Mutations in a minibinder against a GYD domain-containing protein

The target was a GYD domain-containing protein from Chloroflexota.

Target sequence: MTTYISFLSFTEQGIKTIKDLPARIAAGRQAFEGNGGKLLNYHLTLGSQDAVVVYEFPDDETAARMALAQAGIGNLRATAMRAFTEAEIPGILNGMP

Starting binder sequence: SILDQISFYAIFAQGMLKVLLKKGVEVSEEDVRRVNELVEIVKRGEAGEDAEEKLRELMRFYNKFARLFEEYERRRQ

Predicted structure:
Amino acid sequence: MTTYISFLSFTEQGIKTIKDLPARIAAGRQAFEGNGGKLLNYHLTLGSQDAVVVYEFPDDETAARMALAQAGIGNLRATAMRAFTEAEIPGILNGMP
Amino acid sequence: SILDQISFYAIFAQGMLKVLLKKGVEVSEEDVRRVNELVEIVKRGEAGEDAEEKLRELMRFYNKFARLFEEYERRRQ
């Protein structure tokens, strides 16, 4: 499983229907699960972004497909990052010359 | 494009359906068959025929399944 972090910005459509947000989070969680992933954390945020999400998928292609589908629903835009867990850090550093 | 939107909704609806069925939530056989049929139409590249109707149908499935999840979660509390 590979970890991802996305910064979310709500579209005009997403803001106009913001009261649906709890249902959207629940639906997205289930859609991720049904596609081999898992939504680990969701945080509504203050500042330059509207939310931050942490999630898992088995590979980058699946994560990319789900991110495109989520954006294509039209309630948000996302900037996704491949992330490494704290536990993975020692292995990354051991590969350094 | 409308074909991209159809594909996006089909991916979400299929994923949601899989979880509903796994959790034992009742979904009509007709709805299961139709969602699966729409997904296959998309995979074959044949979604262009009546694309607006297909999109509306998939959006209705998305909303219906979201509501079923909400009811399922409420009953567990």
């Amino acid at each position: 499983m590979t970890t991802y972090i996305s910064f979310l910005s709500f579209t005009e459509q997403g803001i106009k229907t913001i009261k649906d947000l709890p249902a959207r989070i629940a639906a997205g969680r289930q859609a991720f699960e049904g596609n081999g992933g898992k939504l680990l954390n969701y945080h509504l945020t203050l500042g330059s972004q509207d939310a931050v999400v942490v999630y898992e998928f088995p590979d980058d292609e699946t994560a990319a497909r789900m991110a495109l589908a989520q954006a294509g629903i039209g309630n948000l835009r996302a900037t996704a990052m491949r992330a490494f867990t704290e536990a993975e850090i020692p292995g990354i550093l051991n590969g350094m010359p | 494009s409308i074909l991209d939107q159809i594909s996006f909704y089909a991916i979400f609806a299929q994923g949601m359906l899989k979880v509903l069925l796994k959790k034992g939530v009742e979904v009509s056989e007709e709805d299961v068959r139709r969602v699966n049929e729409l997904v296959e139409i998309v995979k074959r590249g044949e979604a262009g025929e009546d694309a607006e109707e297909k999109l509306r149908e998939l959006m209705r499935f998305y909303n219906k399944f979201a509501r079923l999840f909400e009811e399922y979660e409420r009953r567990r509390q």

All structures and effects on binding described here were predicted computationally, and none was measured in a laboratory.

(1) Our calculations indicated that mutating phenylalanine 12 to leucine, in the binder's first helix, disfavored complex formation. Phe12 had rested against target Ala31, Met66, Ala69 and Gln70, whereas the candidate could not be placed reliably. Leucine may have fitted this largely nonpolar patch less well than the flat ring. The starting design remained the running best.

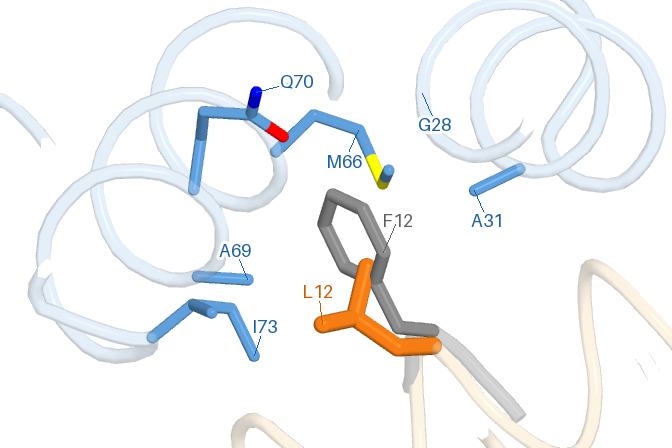
Phenylalanine 12 to leucine, overlaid on the earlier pose near target Ala31, Met66, Ala69 and Gln70, with the old side chain gray, the new one orange and target residues blue. Each close-up shows one of several predicted models, with close polar atoms joined by dashes; the text goes by what most predictions agree on, which may be fewer bonds.

(2) The sequence containing valine 19 to serine, also in the first helix, was predicted to bind much more tightly. Valine had lain against target Gln30 and Glu33; serine kept the first contact and hydrogen-bonded to Glu33. Binder Lys23 gained a salt bridge with Glu33, and binder Gln5 a hydrogen bond to the backbone of target Gly72. A smaller residue may have let the helix settle closer to this polar edge. The mutation was carried forward.

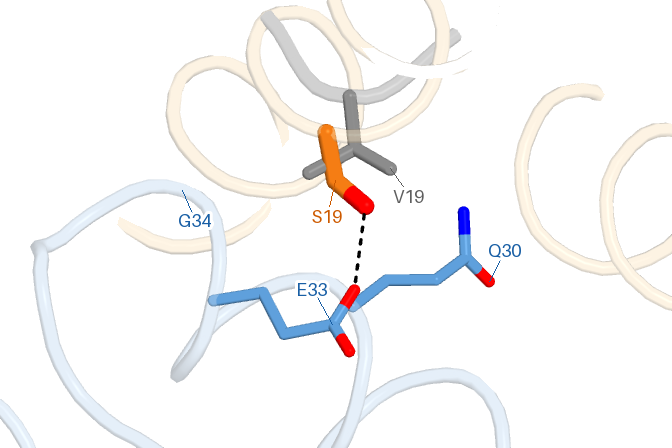
Valine 19 to serine, with target Gln30, Glu33 and Gly34.

(3) Between the running best and the leucine 20 to threonine candidate, the better predicted binder was the running best, by a wide margin. Leu20 had only grazed target Gln30, so its contacts did not explain why the candidate lacked a dependable pose. Threonine, which branches near the backbone, may have weakened the first helix.

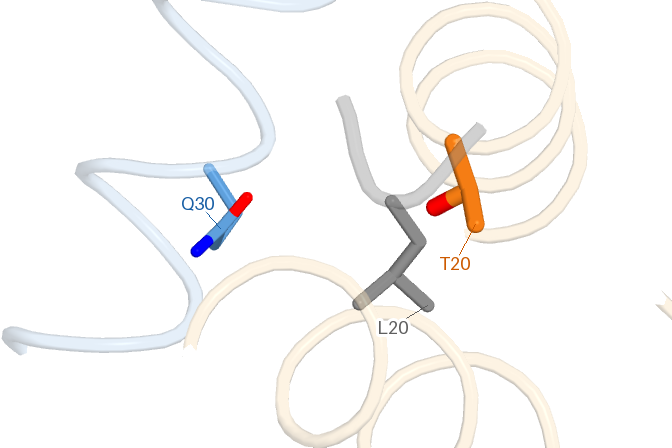
Leucine 20 to threonine, with target Gln30.

(4) In the candidate combining tyrosine 9 to phenylalanine with glycine 15 to glutamine, predicted recognition of the target was much poorer. Tyr9 had leaned on target Ile73, while Gly15 had skimmed target Gln30, Ala31, Gly34 and Asn35. No credible complex emerged. A side chain at position 15 may have crowded the target helix, although the two mutations could not be separated.

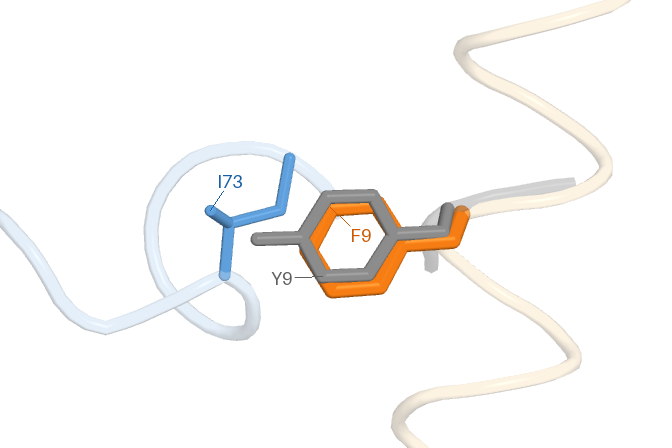
Tyrosine 9 to phenylalanine, overlaid on the earlier pose beside target Ile73.

(5) Calculations indicated that isoleucine 11 to valine together with phenylalanine 12 to serine strongly disfavored complex formation. Val11 retained target Met66 and gained a backbone hydrogen bond to target Asn35, but lost Ile11's contacts with target Arg65 and Ala69. Ser12 hydrogen-bonded to target Gln70 while giving up the ring's broad nonpolar contact. Shrinking both neighbors at once probably removed too much buried surface.

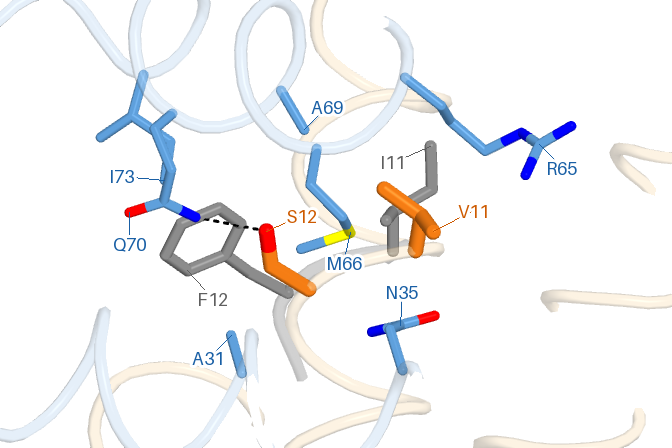
Isoleucine 11 to valine and phenylalanine 12 to serine, with target Asn35, Arg65, Met66, Ala69 and Gln70.

(6) The sequence containing phenylalanine 8 to methionine was predicted to bind far more loosely. Methionine preserved the contacts with target Ala69 and Gly72 and also reached target Leu68, but binder Gln5 lost its hydrogen bond to the Gly72 backbone. A rigid, flat ring may have suited the shallow surface over these small residues better than a flexible chain.

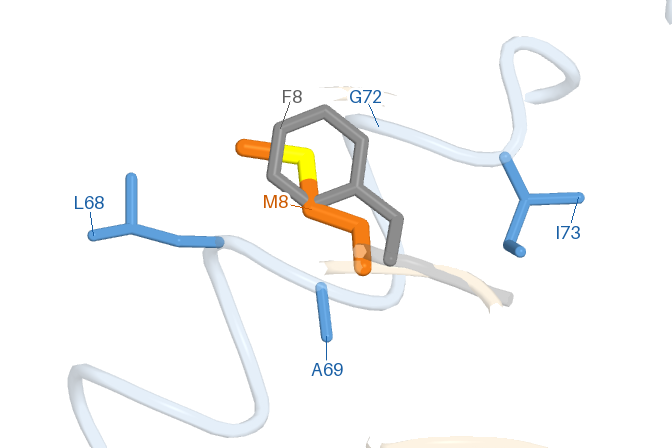
Phenylalanine 8 to methionine, with target Leu68, Ala69 and Gly72.

(7) Of the running best and the candidate pairing phenylalanine 8 to glutamine with phenylalanine 69 to glutamine, the model greatly preferred the running best. Phe8 had covered target Ala69 and Gly72, and Phe69, in the third helix, had met target Ala26, Arg29 and Gln30. With polar amides replacing both rings, the binder's placement became uncertain. The preceding candidate suggested that losing Phe8 could have been enough.

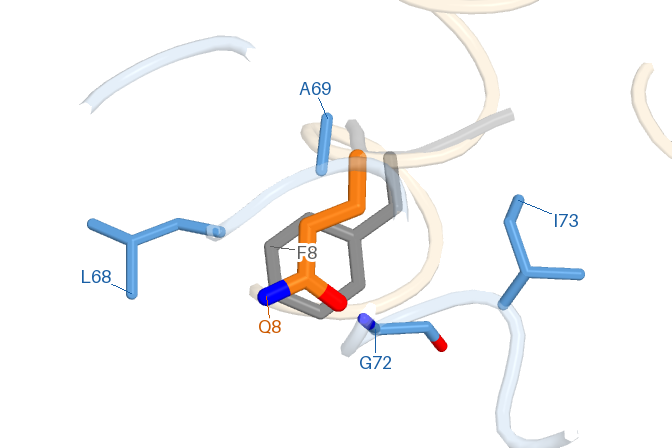
Phenylalanine 8 to glutamine, with target Leu68, Ala69, Gly72 and Ile73.

(8) With tyrosine 9 to phenylalanine, phenylalanine 12 to alanine and glycine 15 to tyrosine, modelled recognition was far poorer. No trustworthy pose remained. The mutations removed a hydroxyl near target Ile73, stripped away the ring spanning target Ala31 and Met66, and added bulk where glycine had approached the target helix. Any of these could have contributed.

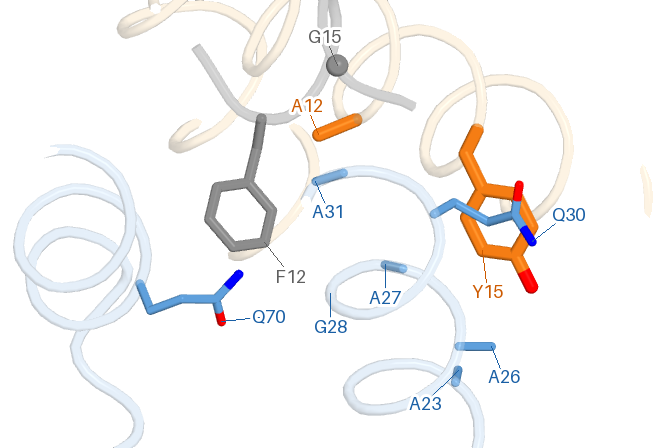
Phenylalanine 12 to alanine and glycine 15 to tyrosine, with target Ala27, Gln30, Ala31 and Gln70.

(9) Our calculations indicated that glutamate 70 to lysine, in the third helix, was roughly neutral toward complex formation. Glu70 had only brushed target Ala23, and lysine made no persistent contact. Charge apparently mattered little at this peripheral position. The running best was retained.

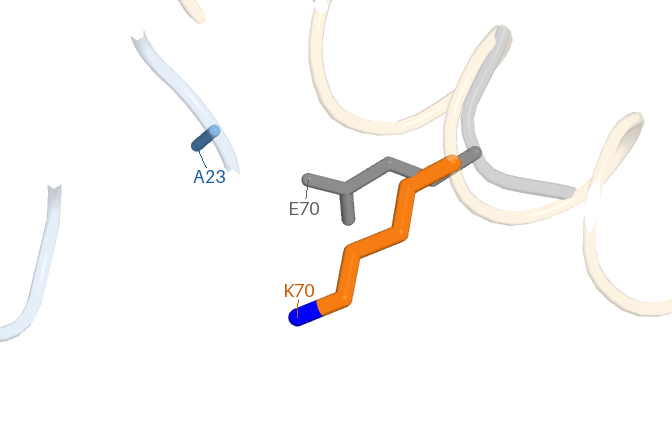
Glutamate 70 to lysine, with target Ala23.

(10) The sequence containing alanine 66 to methionine was predicted to bind about as tightly as the running best. Alanine had made glancing contact with target Ala27 and Gln30, whereas methionine nestled against target Ala23 and Ala27. Binder Phe65, however, lost a backbone hydrogen bond to target Gln30. Gains and losses may have cancelled, and the mutation was not kept.

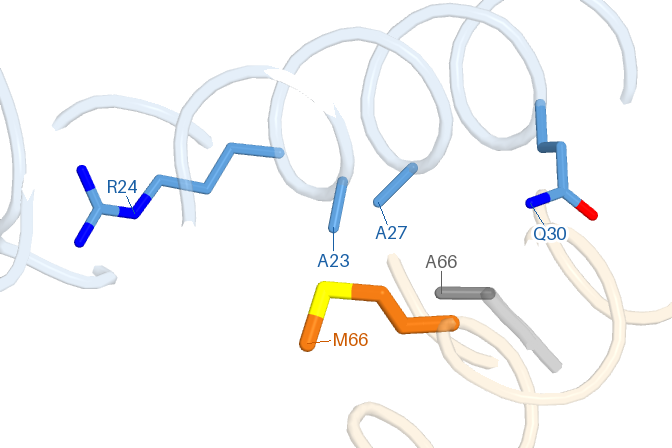
Alanine 66 to methionine, with target Ala23, Ala27 and Gln30.

(11) Of the running best and the glycine 15 to proline candidate, the running best was by far the better predicted binder. The candidate had no well-defined position on the target. Proline lacks the backbone hydrogen that a helix needs, and its ring may also have intruded where glycine lay close to target Ala31, Gly34 and Asn35.

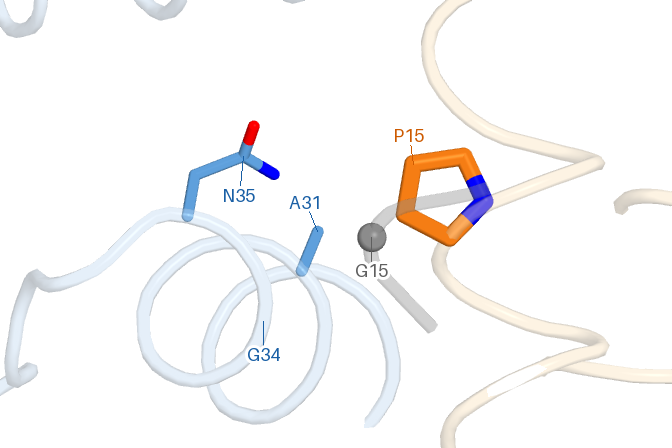
Glycine 15 to proline, with target Ala31, Gly34 and Asn35.

(12) In the candidate carrying glutamine 5 to methionine, isoleucine 11 to alanine and phenylalanine 12 to alanine, computed recognition was much poorer. Methionine could not reproduce Gln5's hydrogen bond to target Gly72, and the alanines offered little to the target surface around Arg65, Met66 and Ala69. These combined losses plausibly explained the absence of a reliable pose.

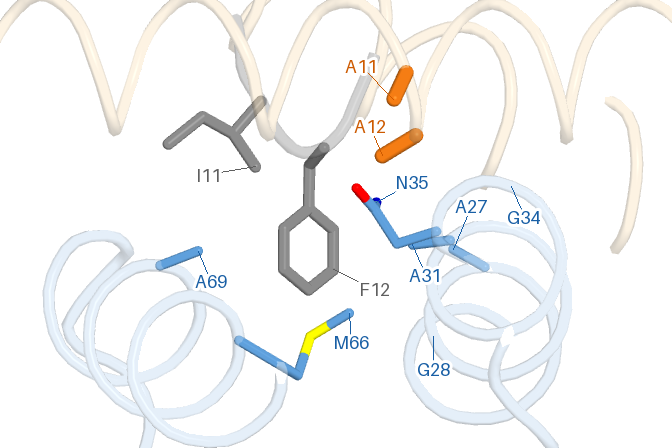
Isoleucine 11 to alanine and phenylalanine 12 to alanine, with target Ala31, Met66 and Ala69.

(13) Calculations indicated that phenylalanine 12 to threonine together with phenylalanine 69 to isoleucine favored complex formation. Thr12 relinquished target Ala31, Met66 and Ala69, but still touched Ile73 and hydrogen-bonded to Gln70. Ile69 kept target Ala26 and Gln30 while releasing Arg29, and binder Ser19 gained a hydrogen bond to target Gln30. A ring at position 12 was thus not indispensable, perhaps because polar contacts compensated. Neither mutation could be credited alone, and both were carried forward.

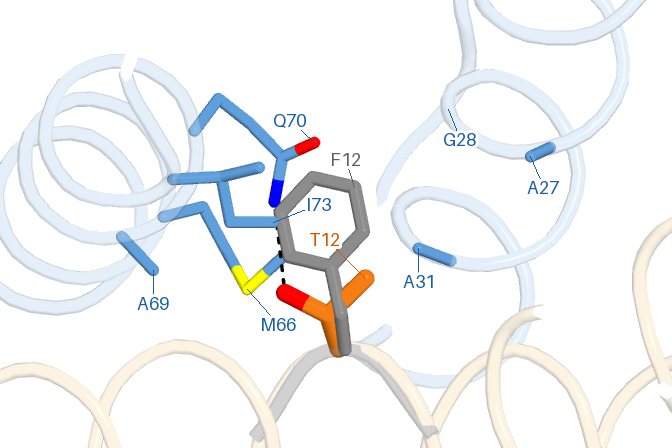
Phenylalanine 12 to threonine, with target Ala31, Met66, Ala69, Gln70 and Ile73.

(14) The sequence containing glycine 15 to methionine and isoleucine 69 to lysine was predicted to bind much more loosely. It yielded no convincing complex. Methionine again added bulk close to the target helix, while lysine replaced a nonpolar contact at target Ala26 and Gln30 with a positive charge, possibly near target Arg29. Either could have been responsible.

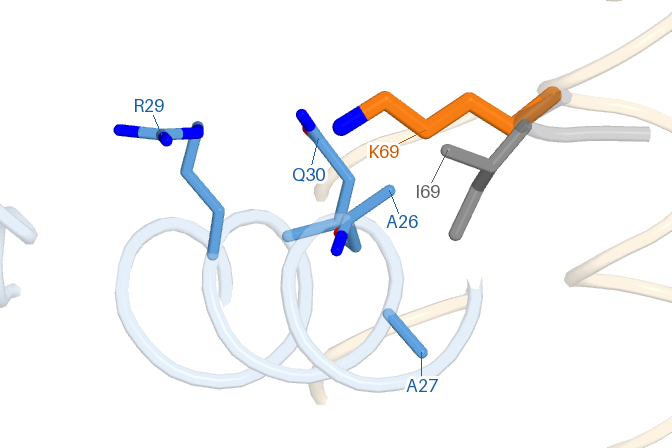
Isoleucine 69 to lysine, overlaid on the earlier pose near target Ala26, Arg29 and Gln30.

(15) Between the running best and the candidate combining threonine 12 to tyrosine, glutamate 46 to valine and isoleucine 69 to alanine, the better predicted binder was the candidate. Tyr12 spanned target Ala31, Met66, Ala69, Gln70 and Ile73 and hydrogen-bonded to the Met66 backbone, joining an aromatic surface to a polar anchor. Binder Ala69 preserved the contacts with target Ala26 and Gln30, while loop position 46 made no lasting target contact before or after. Tyrosine seemed the likeliest contributor, although it was not tested alone. All three mutations entered the running best.

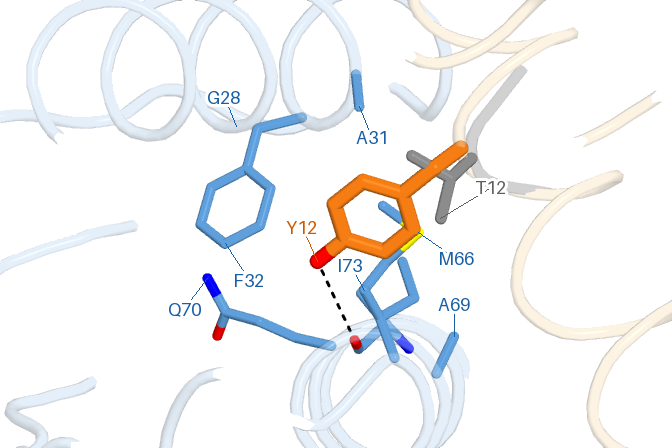
Threonine 12 to tyrosine, with target Ala31, Met66, Ala69, Gln70 and Ile73.

(16) In the glutamate 73 to lysine candidate, predicted recognition was far poorer. Glu73, in the third helix, had formed a salt bridge with target Arg29 and a hydrogen bond with target Gln30. Lysine lost both and brought a like charge close to Arg29, probably turning attraction into repulsion. Binder Tyr12 also lost its hydrogen bond to target Met66.

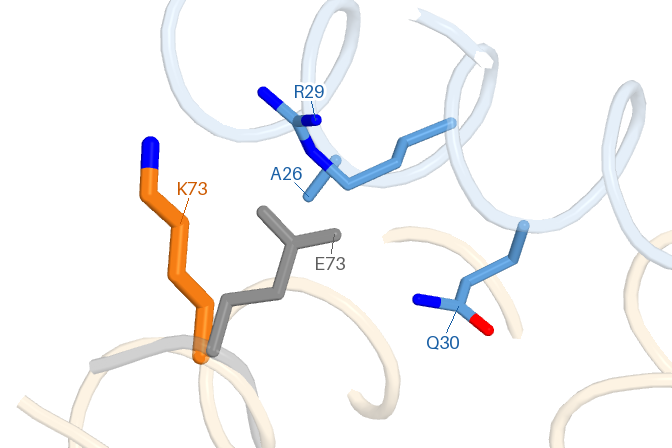
Glutamate 73 to lysine, with target Ala26, Arg29 and Gln30.

(17) Our calculations indicated that serine 19 to alanine was essentially neutral toward complex formation. Alanine gave up the hydrogen bond to target Gln30 but lay against Gln30 and Glu33. This suggested that serine's earlier advantage over valine owed more to its small size than to its hydroxyl. Serine was retained.

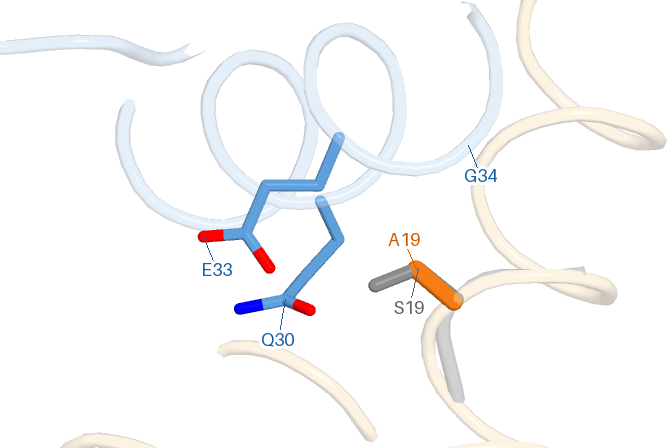
Serine 19 to alanine, with target Gln30, Glu33 and Gly34.

The best design overall was candidate 15, which differed from the start by Tyr12, Ser19, Val46 and Ala69. It was predicted to bind far better than the starting design, with a confidently modelled interface.

Final binder sequence: SILDQISFYAIYAQGMLKSLLKKGVEVSEEDVRRVNELVEIVKRGVAGEDAEEKLRELMRFYNKFARLAEEYERRRQ

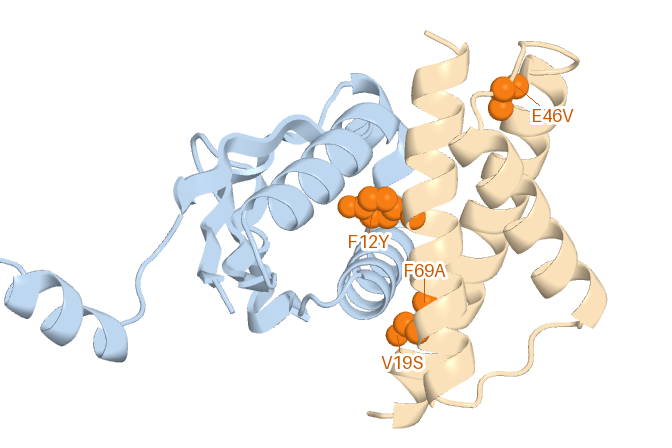
The final complex, with the target pale blue, the binder pale orange and side chains that differ from the start shown as orange spheres.

The predictions favored a first helix that covered the target's surface from Arg65 to Ile73, using a flat ring at binder position 8 and nonpolar bulk at position 11, with Gln5 hydrogen-bonding to target Gly72. Position 12 fared best in designs offering both nonpolar contact and a hydroxyl, as with tyrosine or threonine, although these arrived alongside other mutations. Along the target's Ala26 to Asn35 stretch, the predictions favored glycine at binder position 15, a small residue at 19 and leucine at 20. Complementary charges flanked this region, with binder Lys23 meeting target Glu33 and binder Glu73 meeting target Arg29. Binder positions 66 and 70 tolerated the changes tried, and position 69 needed no ring. The predictions argued against replacing Phe8 or Gly15, shrinking positions 11 and 12 together, and placing a positive charge beside target Arg29.